# Fitting a minibinder to a BLUF domain-containing protein

How can one small protein complement a surface that is both oily and charged? The target, a BLUF domain-containing protein from Pseudomonadota, presents hydrophobic residues among arginines and polar groups. Covering the former releases water, whereas burying the latter is costly unless they find partners.

Target sequence: MTAAQRRISFQDRLEPARDAPALSLLEHLRHAARTSRCKTYVDLFGACAALSGNRQVAAQAASEVLMRCLHQALGRRPVLYRMEERATSFDEDWLMALARSLQTDDTASATFLLHSRVPRHARRNLAFLLQTVVNAQDQV

Starting binder, 90 residues: HSKSVRELYGLDFEILARIYKEKGLEEAIKYLVKTYDLAELRLMFNVFKPISKDPKFSEEGRKFAKRFVEVLKREVIKAYGRERVKDWGF

Here is the predicted structure of the unmutated complex.
Amino acid sequence: MTAAQRRISFQDRLEPARDAPALSLLEHLRHAARTSRCKTYVDLFGACAALSGNRQVAAQAASEVLMRCLHQALGRRPVLYRMEERATSFDEDWLMALARSLQTDDTASATFLLHSRVPRHARRNLAFLLQTVVNAQDQV
Amino acid sequence: HSKSVRELYGLDFEILARIYKEKGLEEAIKYLVKTYDLAELRLMFNVFKPISKDPKFSEEGRKFAKRFVEVLKREVIKAYGRERVKDWGF
Repeated sequence: MTAAQRRISFQDRLEPARDAPALSLLEHLRHAARTSRCKTYVDLFGACAALSGNRQVAAQAASEVLMRCLHQALGRRPVLYRMEERATSFDEDWLMALARSLQTDDTASATFLLHSRVPRHARRNLAFLLQTVVNAQDQV
Repeated sequence: HSKSVRELYGLDFEILARIYKEKGLEEAIKYLVKTYDLAELRLMFNVFKPISKDPKFSEEGRKFAKRFVEVLKREVIKAYGRERVKDWGF
């Protein structure tokens, strides 16, 4: 399976017009990849461990760690477009498809997407971090 | 019937969250060392170590990352021996 074929397949799974939650998440992750909050997060494990009640605090820390982990996992920096860009890159489409599969507990899609681009040793870390971000976005 | 993502990847977030909340970072990392293999643990080490020195993060975030990597290093040495993890950049 080529990267071009995976991009076409991922685009086929996305609605022609993106819904507001997906656009909000994409913009959040574009921002998190470029910025870190200078005073905010004292405890990533506490943030992740508070899945039941404090997920908003966890989500910002998890987003920043996620983007660093993604770089390590892919072996290169993912291509992220600027905040105002309406088009999405292949890496952004892949990441949003993975996020949607976690939001809907679609194990087959999540497994396919992780195995297509992520080495085995990074799959649990990426799945954990992205799930944390997704769970926090769903609460509001 | 297919397994959930949680079942496929073997990390129980609720157990990890409970251990961290009730017993602190060291016990949570012991759980990680029992659950993850060495390559997975090395990835976590490599992600958090640069954070401990990154001025983009708050001082509190850097202190957490520093404590995280210190405890992880100690527990991994206990579990695997110093020779297996010598190249982690101690």

All structures and binding effects here are computed rather than measured. Each step is compared with the baseline, the best design so far, and substitutions always refer to the binder.

## Helices 3 and 4

Q: Binder Glu40 touches target His121 and forms a salt bridge with Arg124, while binder Ser58 grazes target Cys38 and Lys39. What does E40Y+S58E do?

A: It is predicted to destabilize the complex and is dropped. No reliable pose emerges. Losing the salt bridge is a plausible cause, although S58E may contribute.

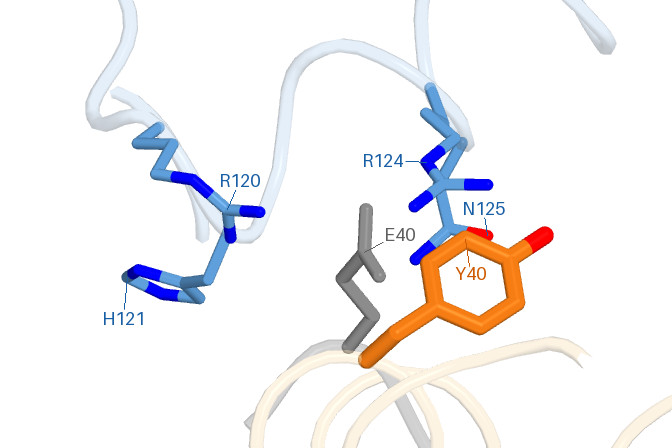
E40Y overlaid on the earlier pose near target His121 and Arg124, with the old side chain gray, the new one orange and target residues blue. Here and below, any dashes link polar atoms that lie close in one sampled model; the text goes by what most predictions agree on, which may be fewer bonds.

Q: Binder Glu60 rests against target Val42. How does E60F fare?

A: It scores level with the baseline, which stays. The ring meets target Tyr41 instead, apparently an even trade.

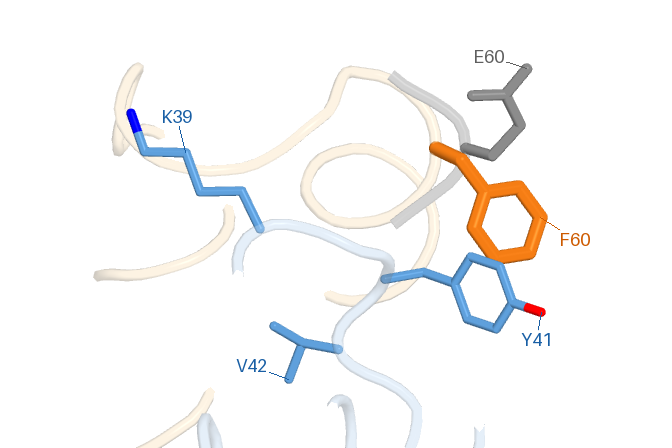
E60F with target Tyr41 and Val42.

Q: Binder Leu43, in helix 3, contacts target His121, Ala122 and Asn125. What follows from L43R?

A: The variant is expected to be a weaker binder and is discarded. Its placement is uncertain, but a positive charge probably suits this partly nonpolar patch poorly.

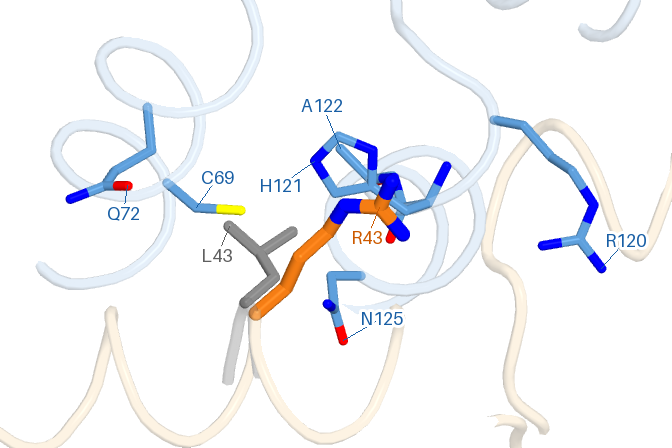
L43R overlaid on the earlier pose near target His121, Ala122 and Asn125.

Q: L43F+F64V changes that same leucine along with binder Phe64, which touches target Val42 and Phe45. What happens?

A: The pair is predicted to stabilize the complex and becomes the baseline. The pose shifts: Phe43 keeps leucine's partners and adds target Cys69, Gln72 and Ala73, while Val64 meets target Tyr41. The larger ring plausibly bridges two helical stretches of the target, though neither substitution is tested alone.

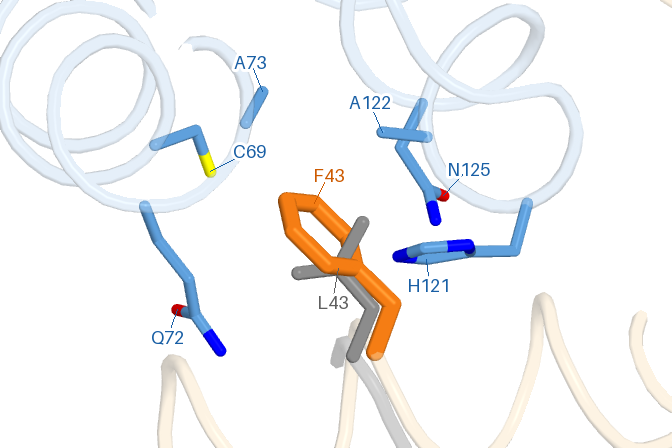
L43F among target Cys69, Gln72, Ala73 and His121.

Q: Binder Phe68, in helix 4, now has no consistent partner. Does F68L matter?

A: It is predicted to be neutral and is not kept. Leucine only brushes target Asp43 and Leu44, suggesting a peripheral position in this pose.

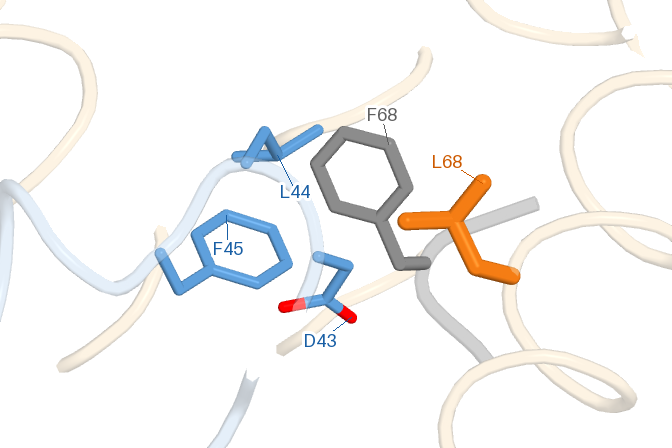
F68L beside target Asp43, Leu44 and Phe45.

Q: Binder Leu16, in helix 1, touches target Phe45, and binder Phe43 spans target Cys69 and His121. What about L16D+F43M?

A: It scores about the same, leaving the baseline unchanged. Asp16 scarcely reaches target Phe45, but Met43 retains the ring's partners except Asn125. Flexible methionine seems a workable filler, and a new salt bridge from binder Asp12 to target Arg124 may offset losses.

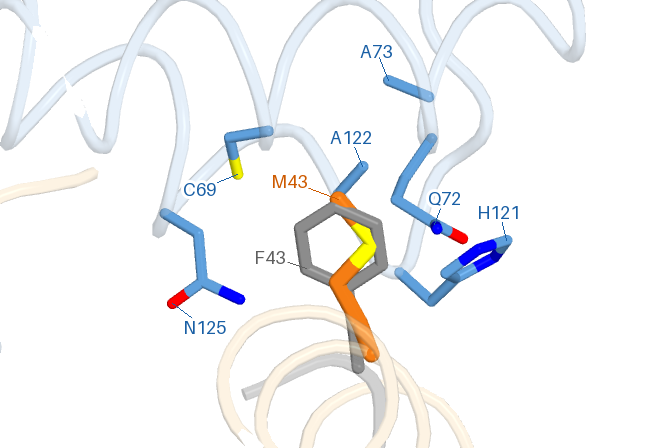
F43M among target Cys69, Gln72, His121 and Asn125.

Q: F43Y+F48I alters the same bridging ring and binder Phe48, which contacts target Val65. What is the effect?

A: Little change in binding is predicted, and neither is retained. Tyr43 preserves the ring's contacts and hydrogen-bonds to the backbone of target Cys69, while Ile48 merely skims target Tyr41. A gain and a loss may cancel.

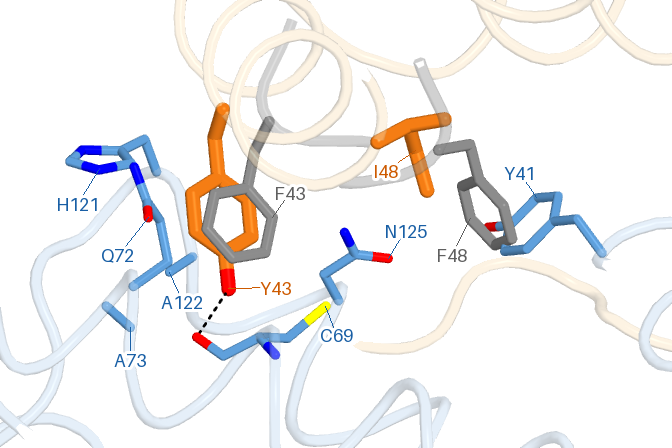
F43Y+F48I with target Tyr41, Cys69 and His121.

Q: Binder Glu40 still pairs with target Arg124, while binder Asp54, in a loop, lacks a steady contact. How does E40S+D54E compare?

A: It scores far below the baseline and is rejected. No dependable pose results. Serine is short and uncharged, so the likeliest explanation is again the missing salt bridge, although D54E cannot be excluded.

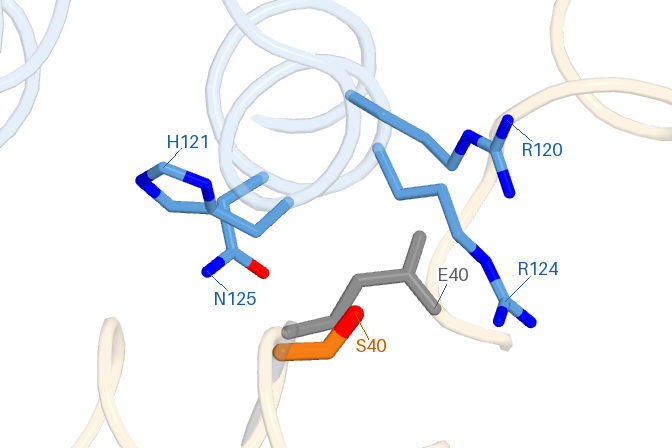
E40S near target His121 and Arg124.

## Helix 1 and the start of helix 3

Q: Binder Val5 lies against target Leu102 and Thr107, and binder Ala39 grazes target Arg120 and His121. What does V5N+A39Q do?

A: The pair is predicted to be neutral, so the baseline holds. Asn5 hydrogen-bonds to target Thr107 and the Ser101 backbone, and Gln39 leans on target His121. The new bonds may only repay the cost of shedding water.

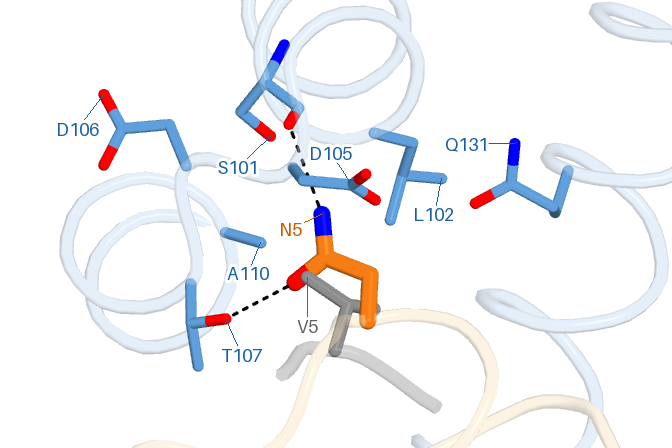
V5N with target Ser101, Leu102 and Thr107.

Q: Binder Tyr9 hydrogen-bonds to target Thr111 and touches Leu114, Arg123 and Arg124, while binder Leu11 meets target Phe128. What comes of Y9S+L11V?

A: Similar binding is expected, and the pair is set aside. Ser9 makes only glancing contacts and Val11 none that persist. The contacts do not explain why this costs so little.

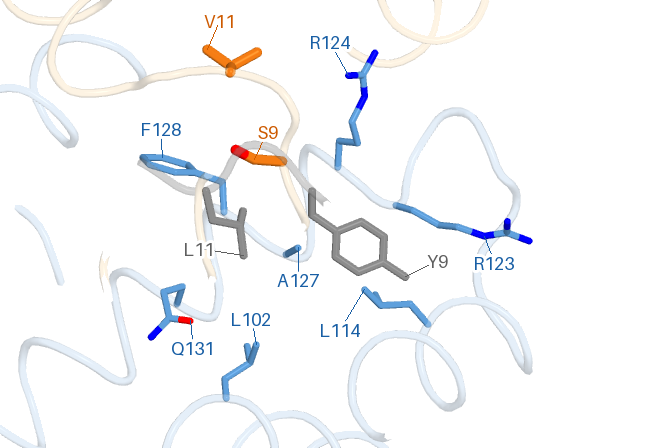
Y9S+L11V near target Leu114, Arg124 and Phe128.

## Helix 3 and its surroundings

Q: Binder Phe43 spans target Cys69 and His121, and binder Phe57, in a loop, touches target Thr40 and Arg68. How does F43Y+F57K fare?

A: It is predicted to be deleterious and is dropped. There is no trustworthy pose. Since Tyr43 is tolerated alongside F48I, suspicion falls on Lys57, whose charge could repel target Arg68.

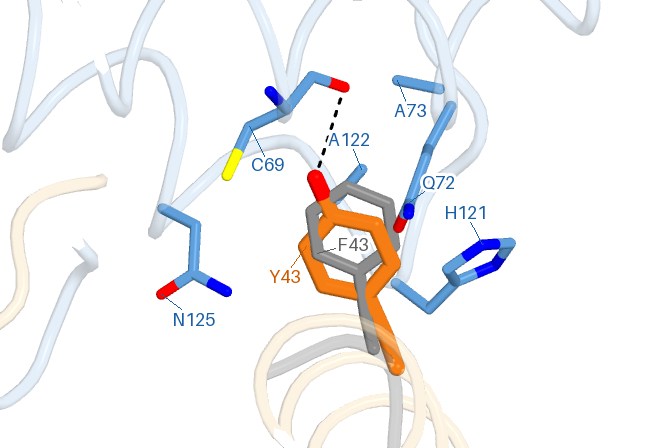
F43Y among target Cys69, Gln72 and His121.

Q: F43P+F48S replaces the bridging ring and the ring against target Val65. What results?

A: A weaker binder is expected, so the baseline stands. The complex cannot be modelled confidently. Proline may distort helix 3, and both substitutions remove hydrophobic surface.

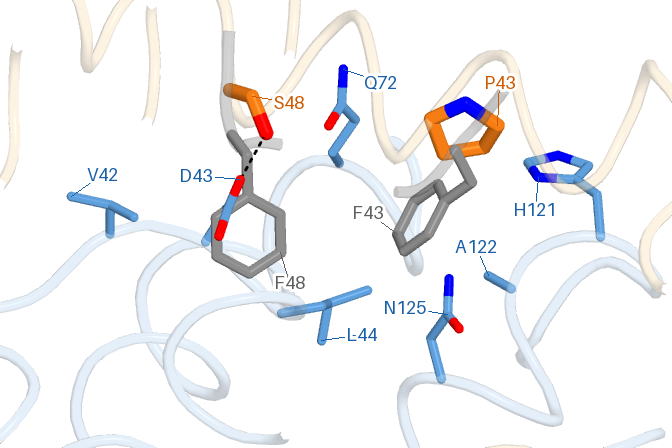
F43P+F48S with target Leu44, Gln72 and His121.

Q: Binder Leu25, in helix 2, has no regular partner, whereas binder Glu40 engages target His121 and Arg124. What about L25I+E40Y?

A: It scores below the baseline and is discarded, with no reliable pose. Every variant lacking Glu40 has lost ground, whatever accompanies it, which points to the value of its negative charge.

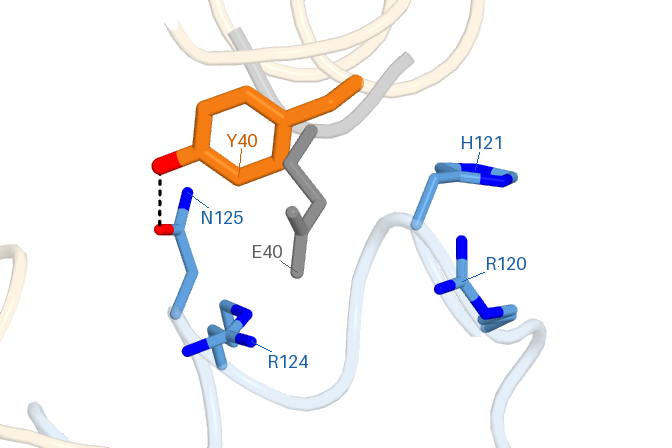
E40Y beside target Arg120, His121 and Arg124.

Q: Binder Leu11 contacts target Phe128, and binder Ala39 just reaches target Arg120 and His121. Does L11F+A39Q change anything?

A: Predicted stability is about the same, and neither is kept. Phe11 finds no steady partner, while Gln39 again meets target His121. Added bulk at these positions seems to buy little.

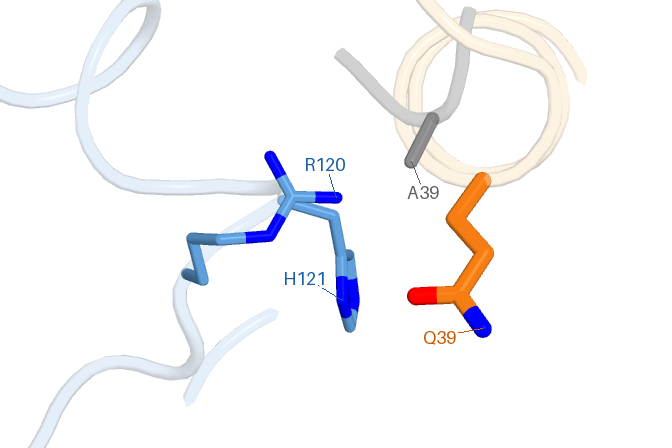
A39Q with target Arg120 and His121.

Q: Binder Pro50, in helix 3, makes no lasting target contact. What does P50S do?

A: It is predicted to be beneficial and joins the baseline. Ser50 hydrogen-bonds to target Gln72. Replacing proline also restores a backbone NH, so the gain may reflect a more regular helix as well as the new bond.

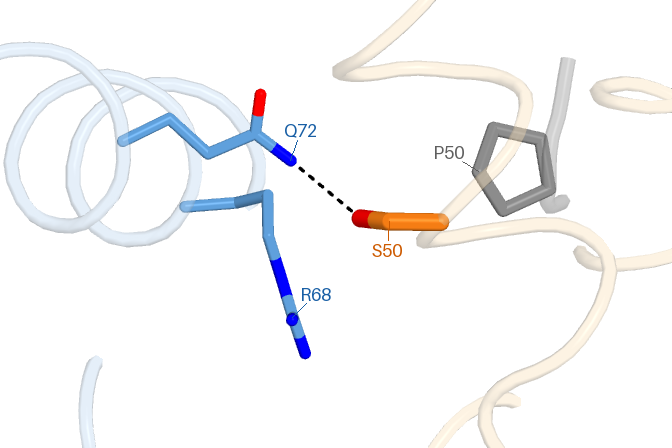
P50S near target Arg68 and Gln72.

## Facing the target's loop

Q: Binder Leu16 touches target Phe45, and binder Phe48 now rests on target Asp43 and Leu44. How does L16A+F48Y compare?

A: It scores far above the baseline and replaces it. Tyr48 stays against target Leu44 and hydrogen-bonds to its backbone, Ala16 still touches target Phe45, and binder Asp12 gains a salt bridge to target Arg124. The hydroxyl may anchor the loop while alanine gives it room, but their contributions cannot be separated.

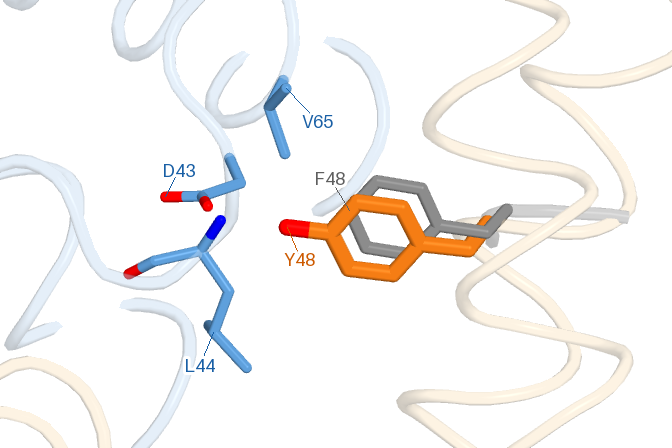
F48Y with target Asp43, Leu44 and Val65.

Q: Binder Phe57 now contacts target Ser36 and Glu64, and binder Glu60 meets target Tyr41. What follows from F57I+E60D?

A: The pair is predicted to be neutral and is not adopted. Ile57 settles against target Val42 and Arg68, while Asp60 loses steady contact. Position 57 apparently accepts another hydrophobic shape.

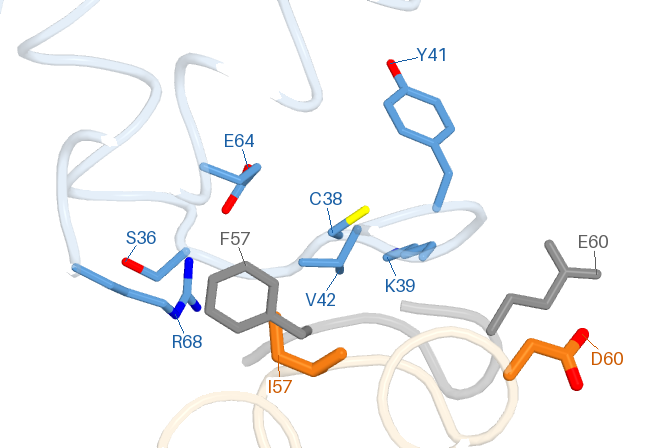
F57I+E60D near target Tyr41, Val42, Glu64 and Arg68.

## The whole interface

The best design carries L16A+L43F+F48Y+P50S+F64V. It scores far above the start, with a confidently predicted interface.

Final sequence: HSKSVRELYGLDFEIAARIYKEKGLEEAIKYLVKTYDLAELRFMFNVYKSISKDPKFSEEGRKVAKRFVEVLKREVIKAYGRERVKDWGF

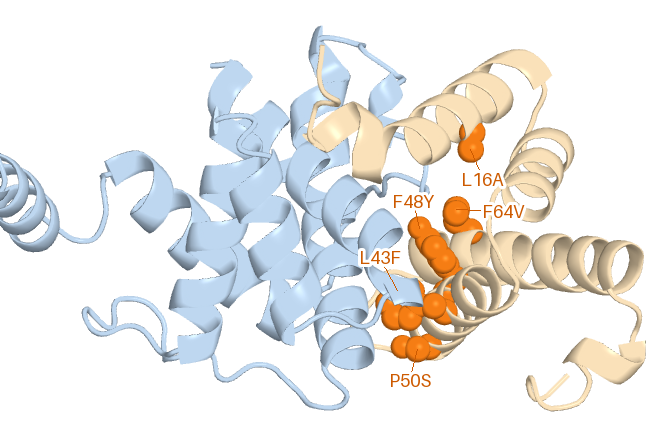
The final complex, with the target pale blue, the binder pale orange and side chains that differ from the start as orange spheres.

The predictions favor an interface carried by binder helix 3. Position 40 prefers glutamate opposite target Arg124, and position 43 a large, uncharged side chain between target Cys69 and His121: phenylalanine, with methionine and tyrosine tolerated in the combinations tried. Serine is preferred to proline at 50, where it reaches target Gln72 or, in the final model, Arg68. Tyrosine at 48 together with alanine at 16 suits the target's loop at Leu44 and Phe45.

Binder positions 5, 9, 11, 39, 60 and 68 appear more forgiving. The predictions argue against removing Glu40 or placing arginine at 43 and, less certainly, against lysine at 57 or proline at 43 combined with serine at 48.